# Antibody mutations against a Clostridioides difficile conjugal transfer protein

The target was a conjugal transfer protein from Clostridioides difficile.

Target sequence: MNIIQEDISDLVIEKINKDYSFVKLVNIIYQQDDNQITAIAGVKCLDRQTKTIQISQYELLLGKQDN

Starting antibody Fv, numbered sequentially within each chain: VH: QVQLPESGPRLVKPSETLSLTCSVSGESISSDRYYWTWIRQHPGKGLEWIGNIDYSGNTYYSPSLKTRLTISIDTSKNQFYLRLNSATAADTAVYYCARGLSNSSGGSYQYIALDVWGQGTTVTVSS VL: DIVMTQSPLSLPVTPGEPASISCRSSQSYIYSVGFDFVDWYLQKPGQSPQLLIYLTDFRASGVPDRFSGSGSGTYFTLKISRVEAEDVGVYYCMQSTQGRPTFGQGTKVEIK

The predicted pose of the binder on its target:
Amino acid sequence: MNIIQEDISDLVIEKINKDYSFVKLVNIIYQQDDNQITAIAGVKCLDRQTKTIQISQYELLLGKQDN
Amino acid sequence: QVQLPESGPRLVKPSETLSLTCSVSGESISSDRYYWTWIRQHPGKGLEWIGNIDYSGNTYYSPSLKTRLTISIDTSKNQFYLRLNSATAADTAVYYCARGLSNSSGGSYQYIALDVWGQGTTVTVSS
Amino acid sequence: DIVMTQSPLSLPVTPGEPASISCRSSQSYIYSVGFDFVDWYLQKPGQSPQLLIYLTDFRASGVPDRFSGSGSGTYFTLKISRVEAEDVGVYYCMQSTQGRPTFGQGTKVEIK
């Protein structure tokens, strides 16, 4: 069984609203269900308009596994 | 210099509708970065959340007030409003409007930080 | 709904000394999807509340660095490293879950 590992930060940066700046990952939970590997990532980001720190949560598909 | 003055009648008779206006100045109310919030404080007591509205008109209400409560927004006037029907003496309080931070980053999460507050207006419900 | 319980409810302080206020929530996000956060507000005598700390430990703009917040799960703390006379008032913690903010009952800080 192969598990595909990816840079979680890059996946979040791809999904995040362009008016926000990624700051850091603060929590990652990996899940495997059937043939699917996902992560739930908590991130700090900067809202460039309000100049405030925000916390956002993303569900990320990391890959699929065939056994 | 964002300011959120509250206005409306200061004396309301029982069974009548309590109506307040929050006038937002120094910024546009049409932003996906903020919620607009009503909070009240009974005499000598702590803070009680009433409800929120966003720029699109989506509302969230306190369960204890929901059946009597309407919050609305008029983006062309840069104002949002509180209506509380069937007022009783228990509604006597200082009423605040406040700006809450909304998350539009594209992820799922909901939180509120009330970073700007109005001066508050006292509403007395009495015969 | 989540209940926020503050301790102490009354806090007499001496200027120049540290002070600490705690806030406890009745529930936590115990699964991976949630993050537990509180905000802290100060209501000075005769004034409306003002935001001090958000997301547990971030100071709002203009807030002196003598104020700090910490905590996780169900237990959160506001600390004032060196109390000044202007710090008197009622401090409230607040937590939001599903868009329903819940305030603590308040901690009155006063000069003894």

All structures and binding effects described here were computed, and only experiments could confirm them.

## Heavy-chain N103I and S108Y

In CDR-H3, Asn103 hydrogen-bonded to the backbone of target Ile55, while Ser108 made a backbone-to-backbone bond with target Gln57. With both replaced, the modelled interface deteriorated, and the starting design remained the current lead. No reliable pose emerged. Isoleucine cannot supply asparagine's side-chain hydrogen bond, which may have contributed.

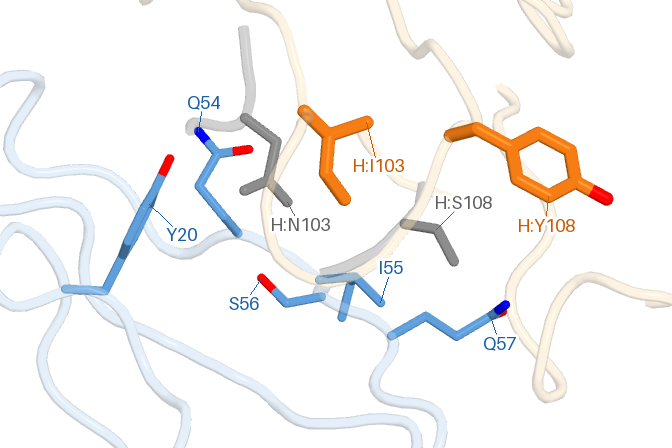
Heavy-chain N103I and S108Y near target Ile55 and Gln57, with old side chains gray, new ones orange and target residues blue. In every panel, a dashed line is a polar contact in that particular model; the text goes by what most predictions agree on, which may be fewer bonds.

## Heavy-chain S104G and light-chain F37L

Heavy-chain Ser104 lay against target Tyr20 and bonded through its backbone to target Asn17 and Tyr20. Light-chain Phe37, in CDR-L1, touched target Ile55. The modelled interface held level, and neither mutation was kept. Gly104 retained the Tyr20 bond and Leu37 still reached Ile55, suggesting that a smaller hydrophobic group sufficed at position 37.

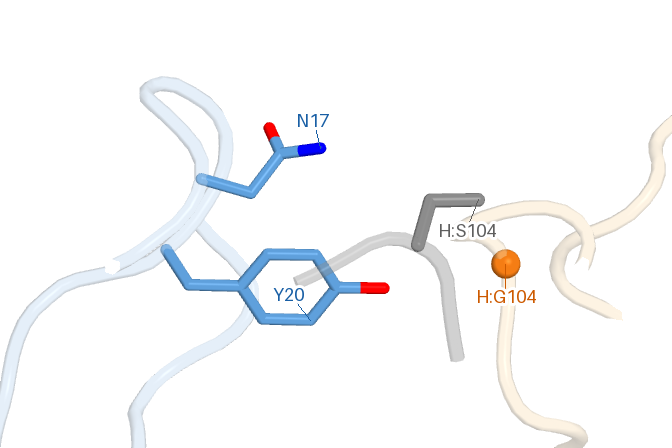
Heavy-chain S104G beside target Asn17 and Tyr20.

## Light-chain F37D and L55R

Phe37 and CDR-L2 Leu55 both contacted target Ile55, with the leucine also covering target Ile53 and Gln54. These mutations made the modelled interface deteriorate and were dropped. The binder could not be placed reliably, plausibly because charged groups are costly to bury against isoleucines.

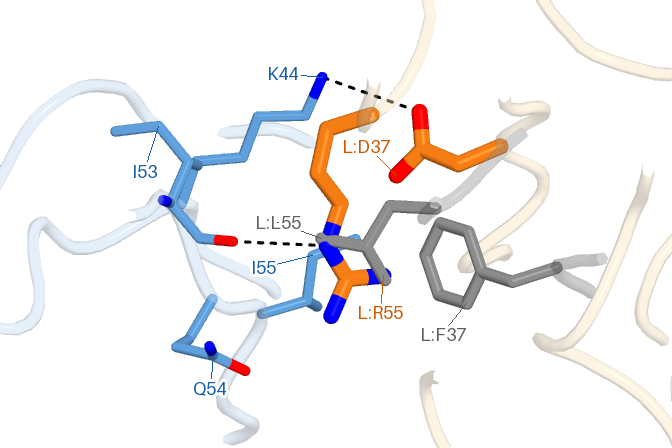
Light-chain L55R and F37D around target Ile53, Gln54 and Ile55.

## Heavy-chain S105L and light-chain F58E

Heavy-chain Ser105 touched target Tyr20 and hydrogen-bonded to target Asn17, Ser56 and Tyr58. Light-chain Phe58 rested against target Lys44 and Ile53. The modelled interface improved, and this variant became the current lead.

Leu105 gave up most of serine's bonds but spread across target Tyr20, Cys45, Gln54 and Ser56. Glu58 preserved phenylalanine's contacts and added a salt bridge to target Lys44. Either broader packing or charge pairing could explain the gain.

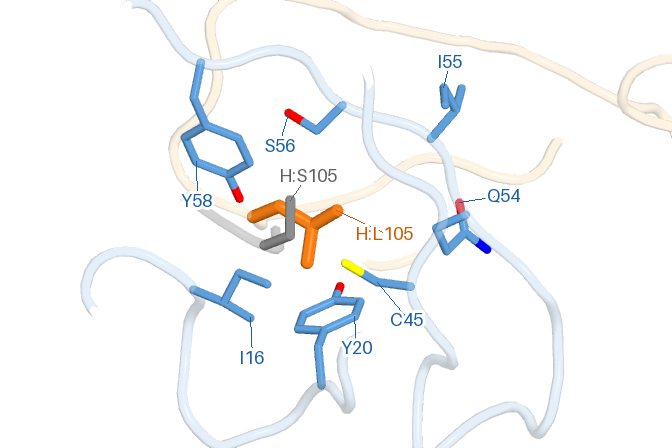
Heavy-chain S105L among target Tyr20, Cys45, Gln54, Ser56 and Tyr58.

## Heavy-chain L105F with light-chain S32D and F37L

Heavy-chain Leu105 occupied the patch around target Tyr20. Light-chain Ser32 had no stable contact, and Phe37 now touched target Val26 and Ile55. Little changed in the modelled interface, so the current lead stayed. Phe105 covered the same patch plus target Ile55, Asp32 grazed the target, and Leu37 kept only Ile55. There seemed to be room for a ring at 105, without an evident benefit.

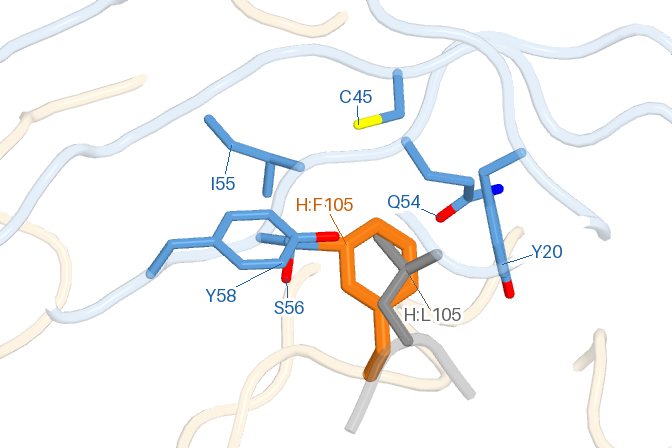
Heavy-chain L105F near target Tyr20, Cys45 and Ile55, with the old binder overlaid on the new pose.

## Heavy-chain S31K and light-chain G34D

Heavy-chain Ser31 only brushed target Gln49, as light-chain Gly34 did target Asn27. The modelled interface was essentially unchanged, and the pair was set aside. Lys31 found no lasting partner and Asp34 merely skimmed target Gln57, so both charges probably stayed largely in solvent.

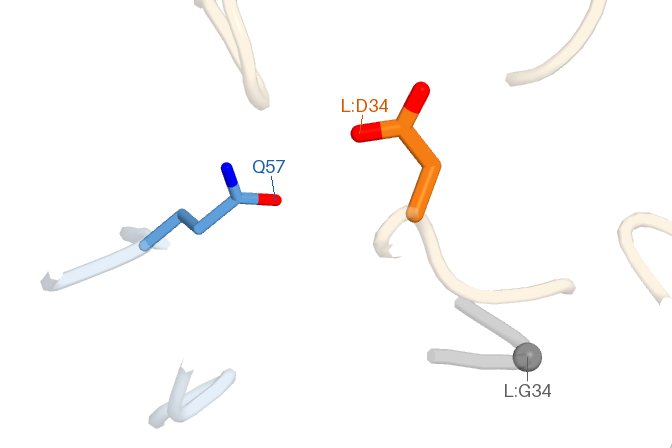
Light-chain G34D near target Gln57, with the old binder overlaid on the new pose.

## Heavy-chain L105S and Y109P

This trial returned Leu105, beside target Tyr20 and Cys45, to serine and replaced Tyr109, which lay along target Ile55, Ser56 and Gln57. The modelled interface neither improved nor deteriorated appreciably, leaving the current lead in place. Ser105 regained its bond to target Ser56, while Pro109 scarcely reached Ile55. Leucine thus appeared dispensable, hinting that light-chain Glu58 mattered in the earlier gain, although no variant isolated it.

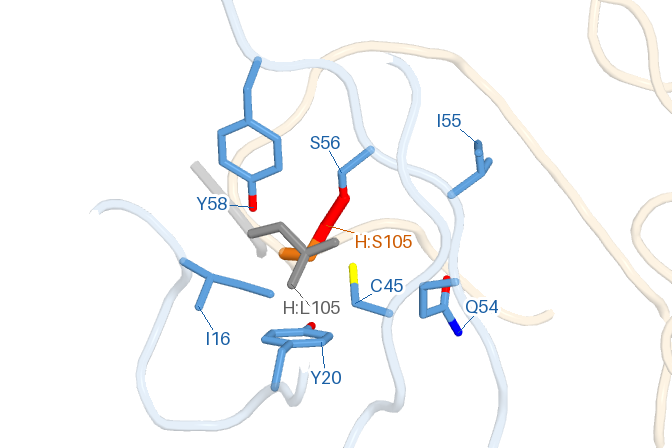
Heavy-chain L105S beside target Tyr20, Ser56 and Tyr58.

## Heavy-chain Y34S and L105K with light-chain F35M

Heavy-chain Tyr34 touched target Thr50, and Leu105 covered the Tyr20 patch. Light-chain Phe35 met target Asn27, Ala41, Gly42 and Gln57. The result was a comparable modelled interface, and nothing was carried forward. Ser34 lost contact, Lys105 kept only target Tyr20, and Met35 settled against target Val26, Gly42 and Ile55. New bonds from heavy-chain Asn103 to target Tyr20 and Ser56 may have offset the losses.

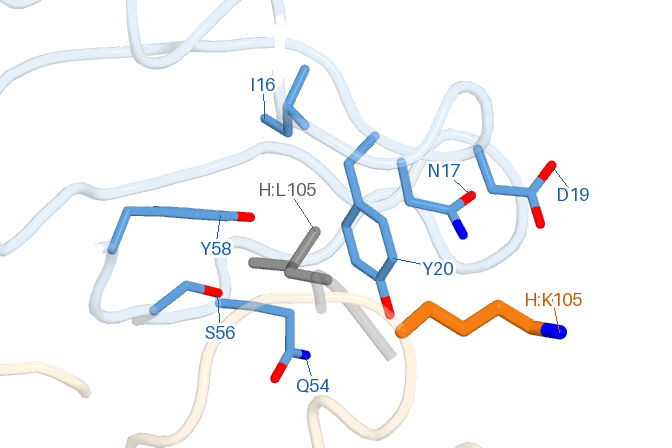
Heavy-chain L105K near target Asp19, Tyr20 and Ser56.

## Heavy-chain S31L and light-chain L55D

Heavy-chain Ser31 made glancing contact with target Gln49, whereas light-chain Leu55 lay against target Lys44, Ile53, Gln54 and Ile55. The modelled interface deteriorated sharply, and both mutations were discarded. No dependable pose remained. Aspartate was the likelier cause, since, like arginine earlier, it put a charge where leucine had covered hydrophobic strand residues.

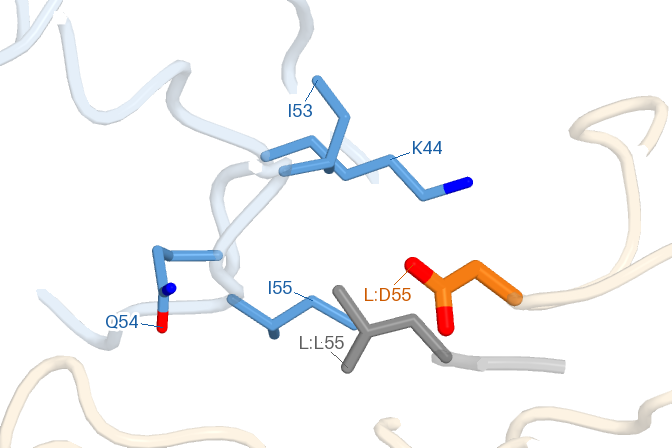
Light-chain L55D near target Lys44, Ile53 and Ile55.

## Heavy-chain R33K and Y111L

Arg33, in CDR-H1, formed salt bridges with target Asp19 and Asp47 and also contacted target Tyr20, Gln49 and Thr50. Tyr111 touched target Ile55. Together the mutations improved the modelled interface, giving a new current lead.

Lys33 retained the links to target Asp47, Tyr20 and Thr50, while Leu111 had no persistent contact. Elsewhere in CDR-H3, Ser102 and Ile112 gained contacts with target Gln54, and Asn103 with target Ile55. The mutated residues themselves lost contacts, so the benefit may have come from the loop resettling.

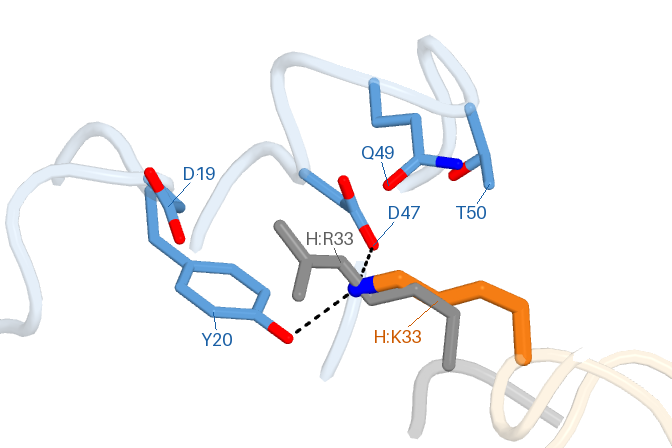
Heavy-chain R33K among target Asp19, Tyr20, Asp47 and Thr50.

## Light-chain F37H and Y54L

Phe37 by now only skirted target Ile55. The framework residue Tyr54 lay against target Ile53 and hydrogen-bonded to its backbone. A large deterioration of the modelled interface followed, and the current lead was retained. His37 contacted target Ile55, but Leu54 made no stable contact. Losing tyrosine's reach and its hydroxyl bond to the strand seemed the most likely explanation.

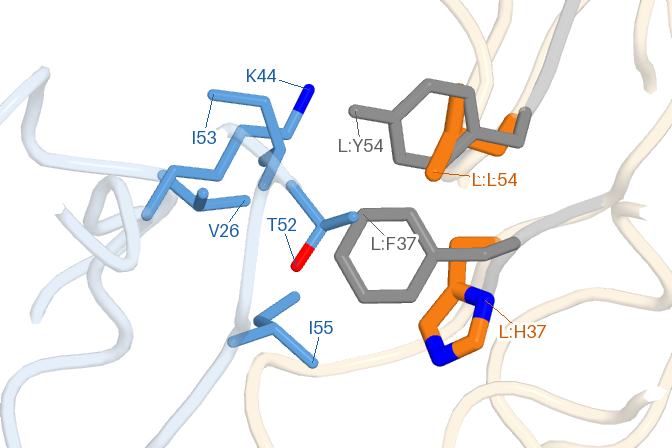
Light-chain Y54L and F37H near target Ile53 and Ile55.

## Light-chain Y54R and E58Q

Tyr54 and Glu58 both touched target Ile53, the tyrosine bonding to its backbone and the glutamate also pairing with target Lys24 and Lys44. The modelled interface deteriorated greatly, and neither mutation survived. The pose was too uncertain to interpret. Removing an acid and adding a base near these lysines probably worked against binding in the model, as may the loss of tyrosine.

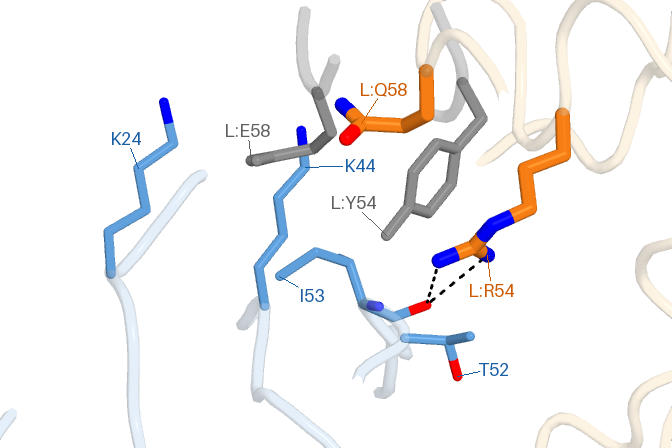
Light-chain E58Q and Y54R near target Lys24, Lys44 and Ile53.

## Heavy-chain L101I and light-chain D57F

Heavy-chain Leu101 rested on target Thr52, and light-chain Asp57 formed salt bridges with target Lys24 and Lys44. This pair was rejected after the modelled interface deteriorated severely. No trustworthy pose was found. Phenylalanine cannot pair with lysine's charge, though isoleucine's branching near the backbone could also have disturbed CDR-H3.

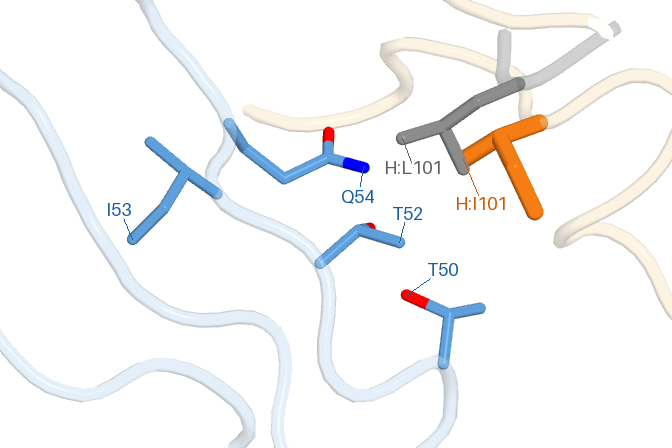
Heavy-chain L101I beside target Thr52.

## Heavy-chain L101Q and L105E

Leu101 contacted target Thr52, while Leu105 spanned target Tyr20, Cys45, Gln54 and Ser56. The modelled interface deteriorated, so both leucines stayed. Gln101 still touched target Thr52, and Glu105 bonded to target Ser56 and Tyr58 but left Cys45 and Gln54. The recently gained contacts of heavy-chain Ser102, Asn103 and Ile112 vanished, suggesting a less favorable seating of the loop.

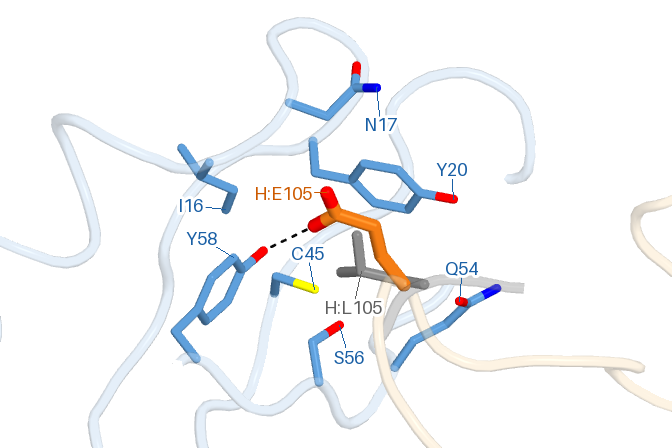
Heavy-chain L105E among target Tyr20, Ser56 and Tyr58.

## Heavy-chain L101H with light-chain F35S and F37K

Heavy-chain Leu101 touched target Thr52. Light-chain Phe35 covered target Val26 and Gly42, and Phe37 lightly met target Ile55. With these mutations the modelled interface deteriorated drastically, and the current lead stood. The complex had no well-defined pose. Every replacement made a hydrophobic position more polar, so any of them could have contributed.

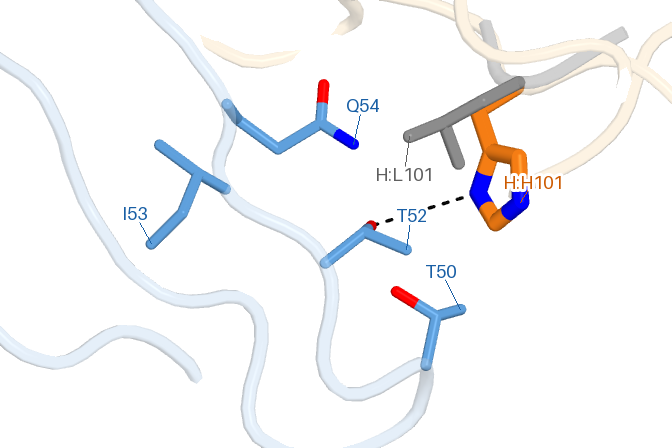
Heavy-chain L101H near target Thr50 and Thr52.

## Heavy-chain L114I with light-chain S32K and D36Q

Heavy-chain Leu114 and light-chain Ser32 and Asp36 all lacked stable target contacts. The modelled interface improved, and all three mutations entered the current lead.

Only Lys32 reached the target, lying against Gln57. Heavy-chain Leu105 and light-chain Tyr31 gained contact with target Ile55, and the backbone of light-chain Val33 bonded to target Asn27, while light-chain Asp57 lost its bridge to target Lys24. A small loop rearrangement was plausible, but the contacts did not single out a cause.

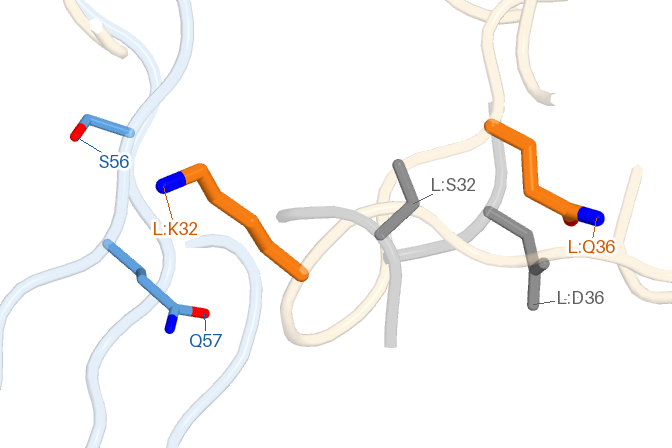
Light-chain S32K and D36Q near target Ser56 and Gln57.

## The final design

The best design carried heavy-chain R33K, S105L, Y111L and L114I with light-chain S32K, D36Q and F58E. Its modelled interface was greatly improved over the start, though predicted with only moderate confidence.

Final sequence: VH: QVQLPESGPRLVKPSETLSLTCSVSGESISSDKYYWTWIRQHPGKGLEWIGNIDYSGNTYYSPSLKTRLTISIDTSKNQFYLRLNSATAADTAVYYCARGLSNSLGGSYQLIAIDVWGQGTTVTVSS VL: DIVMTQSPLSLPVTPGEPASISCRSSQSYIYKVGFQFVDWYLQKPGQSPQLLIYLTDERASGVPDRFSGSGSGTYFTLKISRVEAEDVGVYYCMQSTQGRPTFGQGTKVEIK

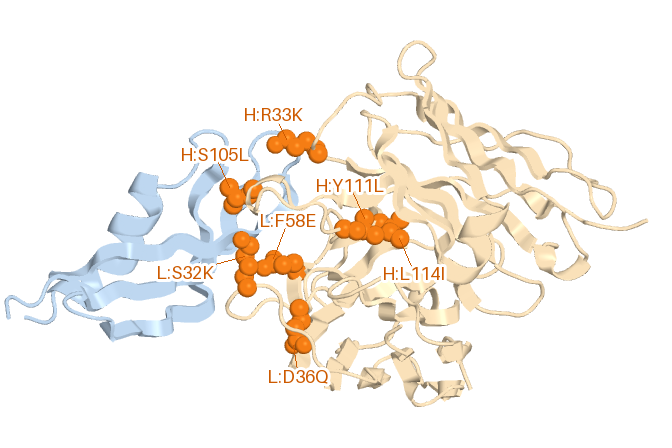
The final complex, with the target pale blue, the binder pale orange and side chains differing from the start as orange spheres.

## What the target wants from a binder

The predictions favored hydrophobic cover and backbone hydrogen bonds along the target strand from Thr52 to Gln57. Light-chain Tyr54 and heavy-chain Asn103 supplied bonds to that backbone, light-chain Leu55 covered target Ile53 and Ile55, and heavy-chain Leu101 met target Thr52. Every variant altering one of these binder residues fared worse, although always with other mutations present. Light-chain positions 35 and 37 suited hydrophobic side chains, with methionine and leucine respectively tolerated.

Around this core, the models favored complementary charges: acids at light-chain 57 and 58 for target Lys44, and a base at heavy-chain 33 for target Asp47. Heavy-chain 105 was permissive, accepting leucine, phenylalanine, serine or lysine, though the glutamate variant fared worse. The predictions argued against placing charges at light-chain 37 or 55, replacing light-chain Tyr54, or removing the acids facing the target's lysines.